Designing a nanobody against a RelE/ParE family toxin

The target is a RelE/ParE family toxin from a type II toxin-antitoxin system: MKVSIHAGQRFLERVIATRNYTCFDVNTAIAYLEKVLEDVVPTSRTAQFALPGFENYKVVYRDNNVITIIPKGDKHV

The starting binder is a 113-residue nanobody: DVQLVESGGGLVQPGGSLRLSCAASESTISYYTMAWYRQGPGEQRELVAVIHTYGLPYYADSVKGRFTISRDNAKNMVYLLMSNLRPEDTAVYYCNRFQGGPWGQGTQVTVSS

A model of the two together, with the target as the first chain:
Amino acid sequence: MKVSIHAGQRFLERVIATRNYTCFDVNTAIAYLEKVLEDVVPTSRTAQFALPGFENYKVVYRDNNVITIIPKGDKHV
Amino acid sequence: DVQLVESGGGLVQPGGSLRLSCAASESTISYYTMAWYRQGPGEQRELVAVIHTYGLPYYADSVKGRFTISRDNAKNMVYLLMSNLRPEDTAVYYCNRFQGGPWGQGTQVTVSS
């Protein structure tokens, strides 16, 4: 699956907890997340599932794309 | 609860190398993303490196290319190999579950001529 720029930014901001990042850092985060998720196979066009290895966070998935990363307990409409 | 003990710190010259160890007990670390953090004099604790449950590392920009995080789940260990050390790497180094607590005592690394 593909990881969006937005999801890469949310990973840095929410999971790594840094606001001091460049476009290079976002590309690194995207590549890292694509590797973390490489064996995950969603069963529907839309899904929310735990980010493997980062237990307090969920992935928001749509149509082969990771849209964003949210803390557990948050809703995404 | 996982119990963690850091070791391997010491005094080293600039450009030197050290290998830090994190021994886990009470529970296996195989289920957890693990991390090294550090805190320099008068500074906040900062993330140094992350090692995912499947062994995939992520590094802070300040240590990328110089430090290597690794894990040995069979031995319940996490390691930080530090190379090309600089005076600004001087800190107490802590191992923990990523975004976990409580903190151990850490291991002091001092880089000085």

The site has two neighboring parts. Target helices supply a largely hydrophobic patch that includes Phe11, Leu12, Val15, Ile16 and Tyr32, while a target loop presents Pro52, Gly53 and Phe54. The nanobody meets them mainly through its binding loops, CDR1, CDR2 and CDR3. Numbering is sequential along each chain and follows no antibody scheme.

The structures and binding effects described here, however plausible, are computed rather than measured. Each variant is made from, and compared with, the best design so far, called the template.

1. What comes of putting asparagine in place of the binder's Tyr32, in CDR1, and glutamate in place of its Tyr58, in CDR2? The variant is predicted to bind much more weakly. Binder Tyr32 has no lasting contact, whereas Tyr58 lies against target Phe11, Ile16 and Tyr32. The variant cannot be placed reliably on the toxin. A charge probably suits that hydrophobic patch poorly, but either swap could be responsible.

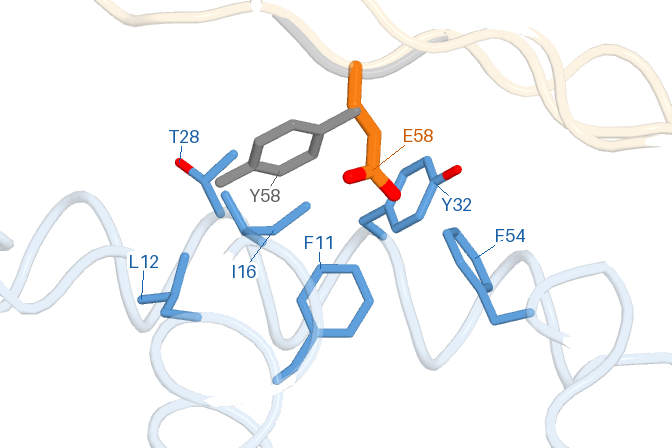
Glutamate (orange) in place of Tyr58 (gray), overlaid on the template's pose, with target residues including Phe11, Ile16 and Tyr32 in blue. Dashes in these pictures mark polar contacts in a single prediction; only those that persist from model to model count as bonds in the text.

2. How does glycine in place of Tyr58 fare? The swap is predicted to be highly damaging, and no dependable binding arrangement emerges. Glycine has no side chain to cover target Phe11, Ile16 and Tyr32, and it may also loosen the binder's backbone.

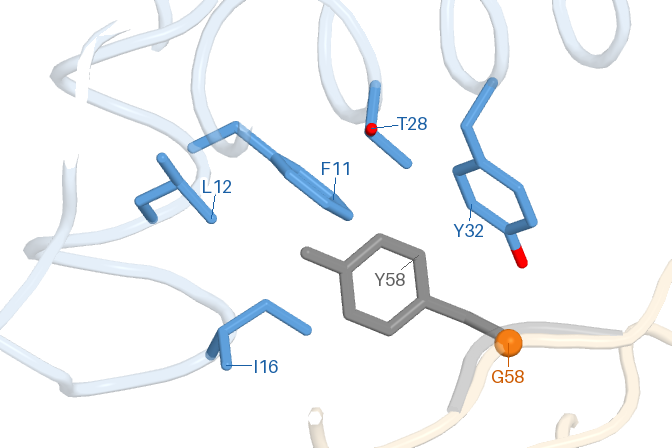
Glycine in place of Tyr58, overlaid on the template's pose beside target Phe11, Ile16 and Tyr32.

3. What about tryptophan in place of Tyr58, together with leucine in place of Phe98 in CDR3? This variant is predicted to bind much more tightly and becomes the template. Trp58 keeps tyrosine's partners and also reaches target Leu12, Thr28 and Ala29. Leu98 retains phenylalanine's contact with target Phe54 but loses Val15. Wider coverage by tryptophan's double ring is a plausible explanation, though this comparison cannot separate the swaps.

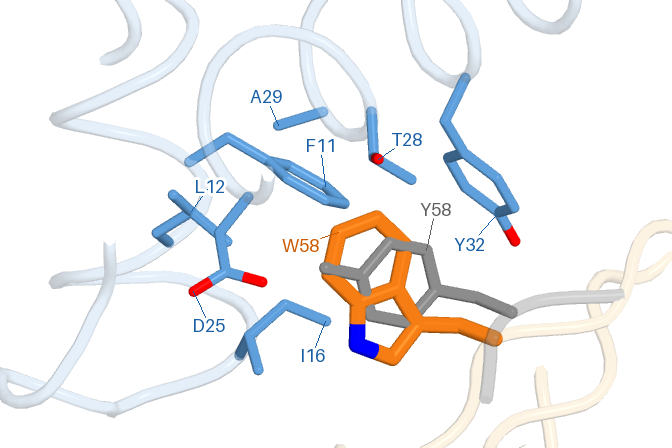
Tryptophan in place of Tyr58, among target Phe11, Leu12, Ile16, Thr28, Ala29 and Tyr32.

4. What does isoleucine in place of Trp58 do? It is predicted to be very damaging. Tryptophan spreads across the target's helical patch, while the isoleucine variant finds no convincing fit. Hydrophobicity alone seems insufficient when the side chain is short and branched.

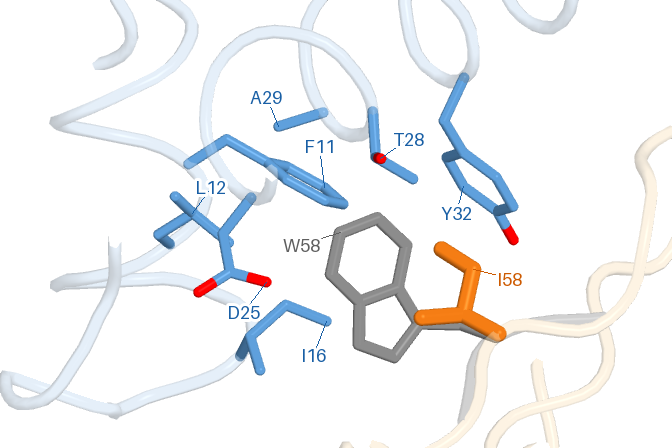
Isoleucine in place of Trp58, superimposed on the template's pose near target Phe11, Leu12, Ile16 and Tyr32.

5. How does CDR2 respond to phenylalanine in place of His52? The nanobody is predicted to bind far more weakly, and its placement becomes uncertain. His52 rests against target Val36, Gly53 and Phe54 and hydrogen-bonds to the backbone of target Pro52. Phenylalanine's larger, nonpolar ring cannot make that bond, which may explain the loss.

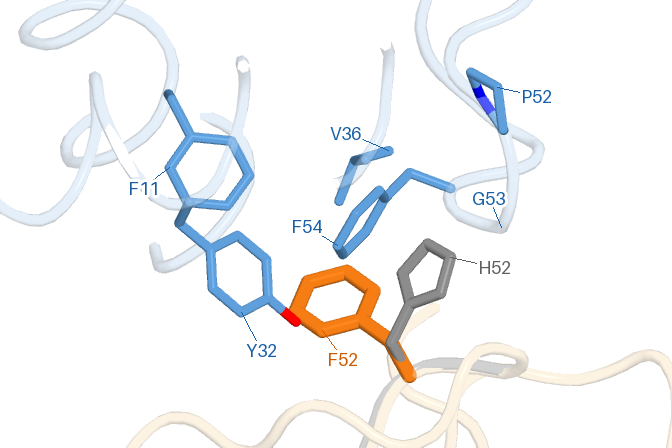
Phenylalanine in place of His52, overlaid on the template's pose near target Val36, Pro52, Gly53 and Phe54.

6. What follows from methionine in place of Tyr54 and arginine in place of Leu56, both in CDR2? Together they are predicted to be strongly damaging. In the template, Tyr54 touches target Pro52, while Leu56 lies against target Tyr32 and Lys35 and makes a backbone hydrogen bond to that tyrosine. With no trustworthy model of the new complex, neither swap can be singled out.

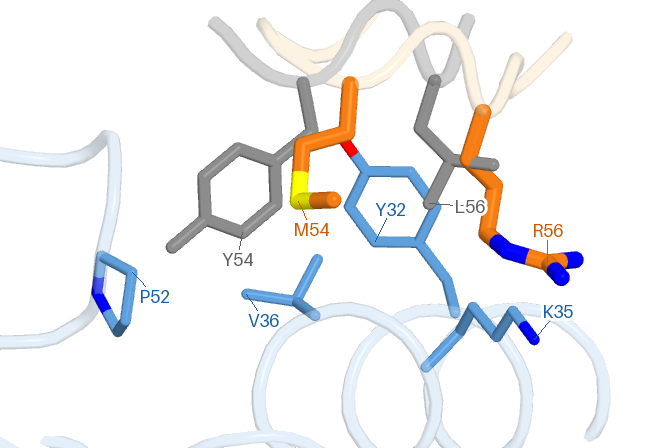
Arginine in place of Leu56 and methionine in place of Tyr54, with target Tyr32, Lys35, Val36 and Pro52.

7. What is the effect of proline in place of the binder's Tyr32? The variant is predicted to bind much more weakly and has no reliable placement. The tyrosine only grazes target Glu55, so lost contacts explain little. Proline restricts the backbone and may distort CDR1, where neighboring Thr33 meets the target loop.

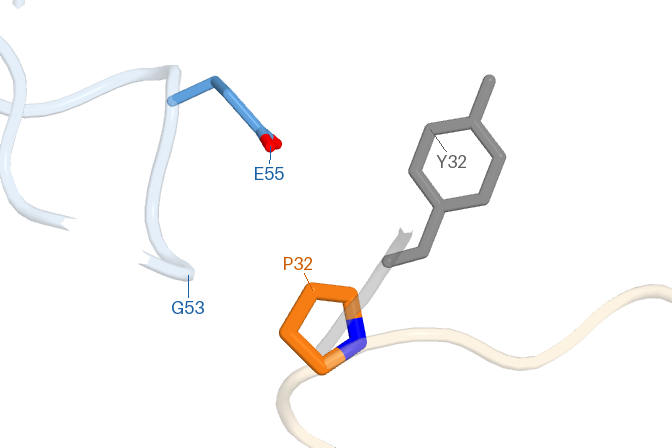
Proline in place of binder Tyr32, near target Gly53 and Glu55.

8. How does leucine in place of Val50, in CDR2, compare? The swap is predicted to be advantageous and joins the template. Valine at this stage only brushes target Ile16, whereas leucine settles against target Phe54. Its extra carbon probably provides the reach to fill a hydrophobic gap.

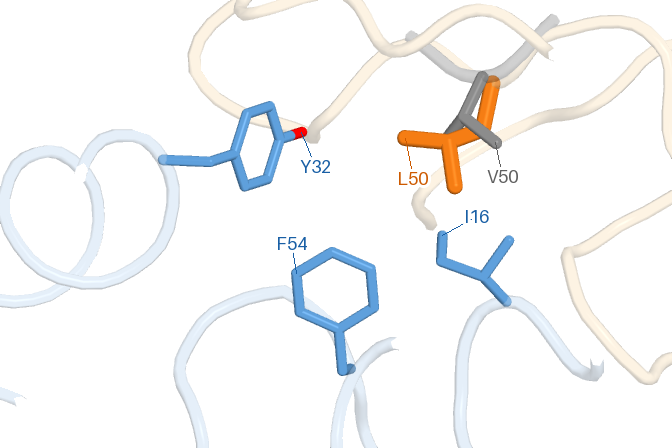
Leucine in place of Val50, with target Ile16, Tyr32 and Phe54.

9. What happens with histidine in place of Leu98 in CDR3? The binder is predicted to bind more tightly, so His98 is carried forward. Leucine contacts only target Phe54. Histidine keeps that contact, touches target Val15 and hydrogen-bonds to its backbone, while binder Thr33 also gains contact with Phe54. A ring that both packs and bonds seems well suited to this spot.

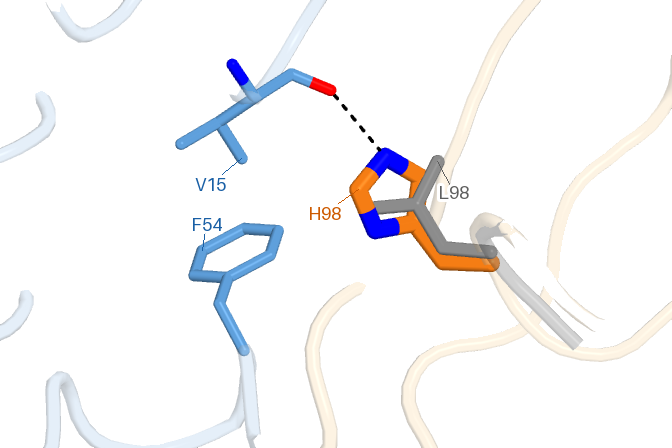
Histidine in place of Leu98, beside target Val15 and Phe54.

10. How does this template fare with tyrosine in place of Trp58? It is predicted to bind far more weakly. Tyrosine still meets target Phe11, Ile16 and Tyr32 but gives up Leu12, Thr28 and Ala29. This reversal isolates position 58 and supports the inference that tryptophan's breadth contributes to the gain in variant 3.

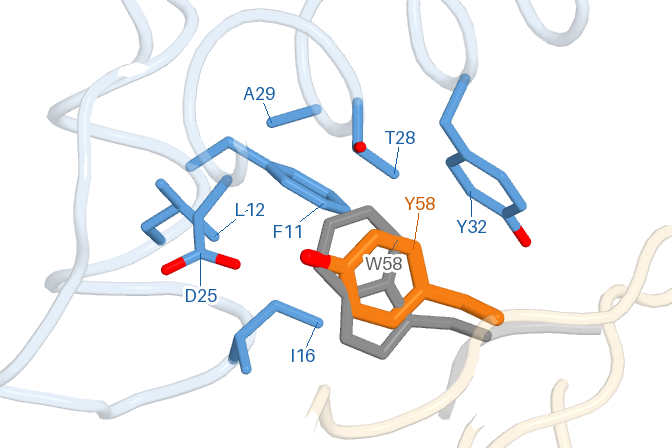
Tyrosine in place of Trp58, among target Phe11, Leu12, Ile16, Thr28, Ala29 and Tyr32.

11. What does arginine in place of Leu56 do by itself? The swap is predicted to be severely damaging. Leucine fits against target Tyr32 and Lys35, but with arginine the complex cannot be modelled with confidence. A longer, positively charged side chain may pack poorly there and be repelled by the lysine.

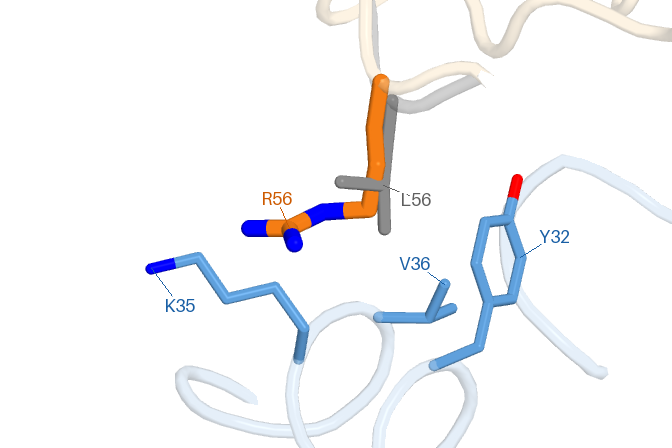
Arginine in place of Leu56, superimposed on the template's pose near target Tyr32, Lys35 and Val36.

12. What about histidine in place of Arg97 in CDR3? This variant is predicted to bind much more weakly. Neither residue touches the toxin consistently, so the contacts do not explain the result. Arginine might help hold CDR3 in shape.

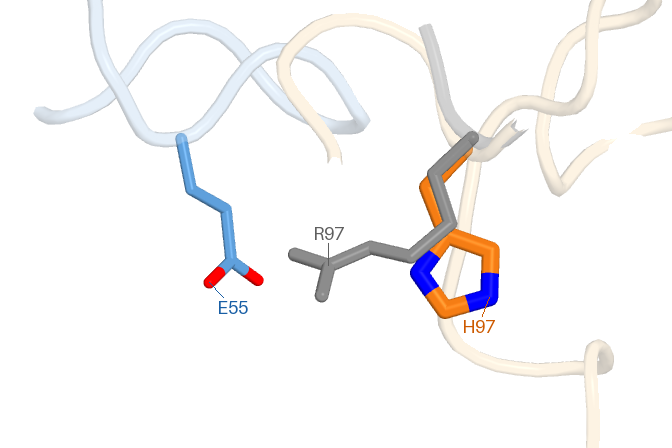
Histidine in place of Arg97, shown with target Glu55.

13. How does alanine in place of Pro57 affect the binder? The change is predicted to be very damaging. Both residues merely skim target Tyr32, leaving no explanation in the contacts. Proline's rigidity may help position its CDR2 neighbors, Leu56 and Trp58.

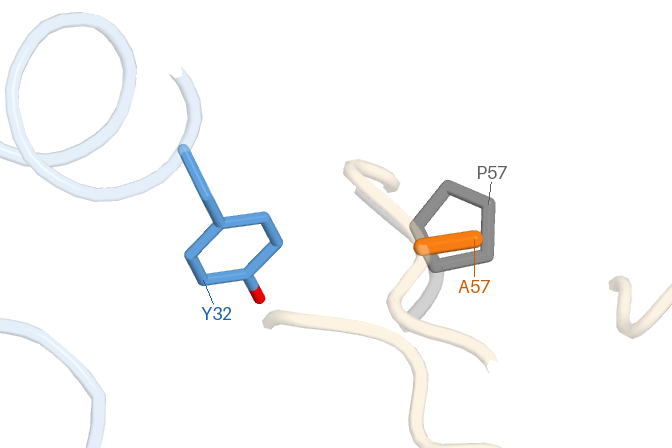
Alanine in place of Pro57, beside target Tyr32.

14. What results from glutamate in place of His98? The nanobody is predicted to bind far more weakly, with no clear position on the toxin. Histidine contacts target Val15 and Phe54 and bonds to the Val15 backbone. Glutamate lacks a ring and normally cannot donate a side-chain hydrogen bond, and its charge is probably unwelcome beside these nonpolar residues.

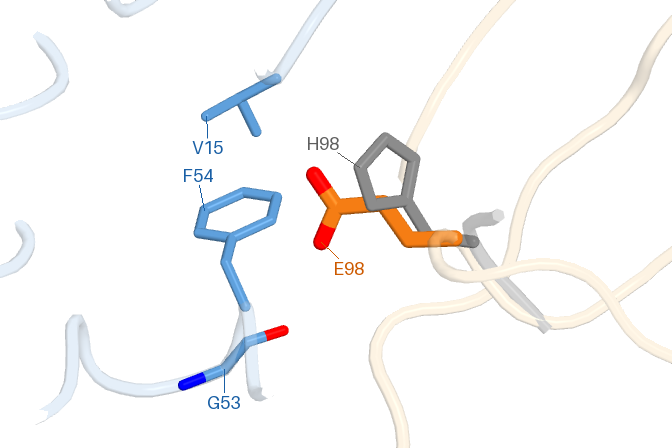
Glutamate in place of His98, overlaid on the template's pose near target Val15, Gly53 and Phe54.

15. How do leucine in place of Thr53 and methionine in place of Trp58 fare together? This CDR2 pair is predicted to be highly damaging and yields no dependable complex. Thr53 makes only glancing contact with target Gly53, while Trp58 covers the helical patch. Losing the broad ring is the likelier cause, but the swaps are not tested separately.

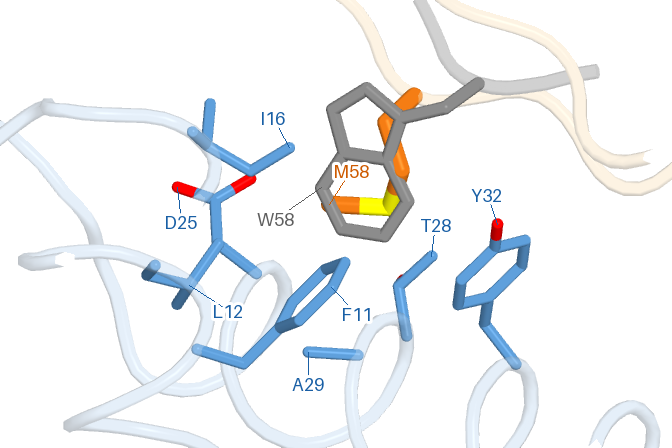
Methionine in place of Trp58, with target Phe11, Leu12, Ile16 and Tyr32.

16. What does phenylalanine in place of Trp58 bring? The variant is predicted to bind much more weakly. Phenylalanine keeps all of tryptophan's partners except target Thr28. Elsewhere, however, binder Leu47 loses contact with target Ile16, and binder Gln99 loses its hydrogen bonds to the backbone of target Arg14 and Val15. The smaller ring may shift how the whole nanobody sits.

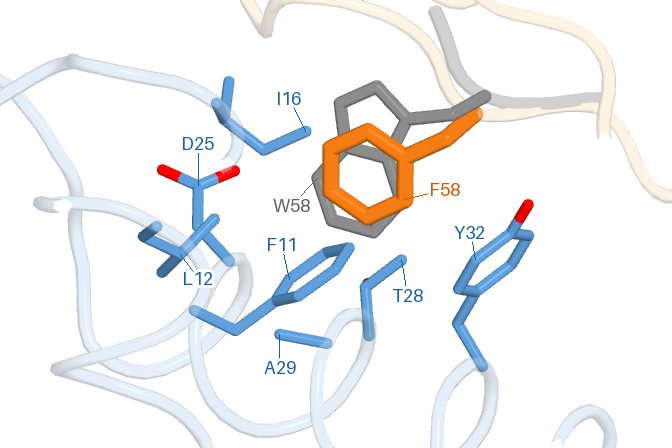
Phenylalanine in place of Trp58, among target Phe11, Leu12, Ile16, Thr28, Ala29 and Tyr32.

The best design overall is variant 9, which is predicted to bind much more tightly than the starting nanobody. It carries leucine in place of Val50, tryptophan in place of Tyr58 and histidine in place of Phe98.

Its sequence is: DVQLVESGGGLVQPGGSLRLSCAASESTISYYTMAWYRQGPGEQRELVALIHTYGLPWYADSVKGRFTISRDNAKNMVYLLMSNLRPEDTAVYYCNRHQGGPWGQGTQVTVSS

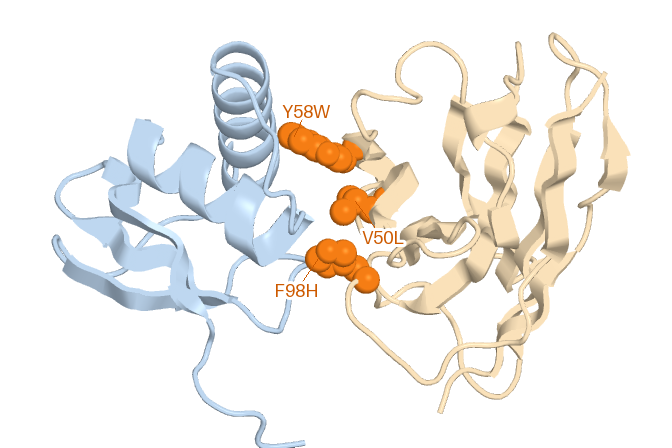
The final complex, with the target pale blue, the binder pale orange and the changed side chains Leu50, Trp58 and His98 as orange spheres.

Against this toxin, the predictions favor broad hydrophobic coverage of the helices. Binder position 58 prefers tryptophan over every alternative tried, including the other aromatic rings. Leu56 adds nonpolar contact with target Tyr32 and Lys35, framework Leu47 covers target Ile16, and leucine at position 50 reaches Phe54 in the target loop.

They also favor side chains that combine packing with hydrogen bonds to the target's backbone. Binder His52 and Thr33 bond to target Pro52 and Gly53, respectively, His98 to target Val15, and Gln99 to target Arg14 and Val15.

The predictions argue against a smaller side chain at binder position 58, a purely nonpolar ring at 52, arginine at 56 and glutamate at 98. They also favor keeping the binder's Tyr32, Pro57 and Arg97, which have little or no contact with the toxin but may shape the loops that meet it.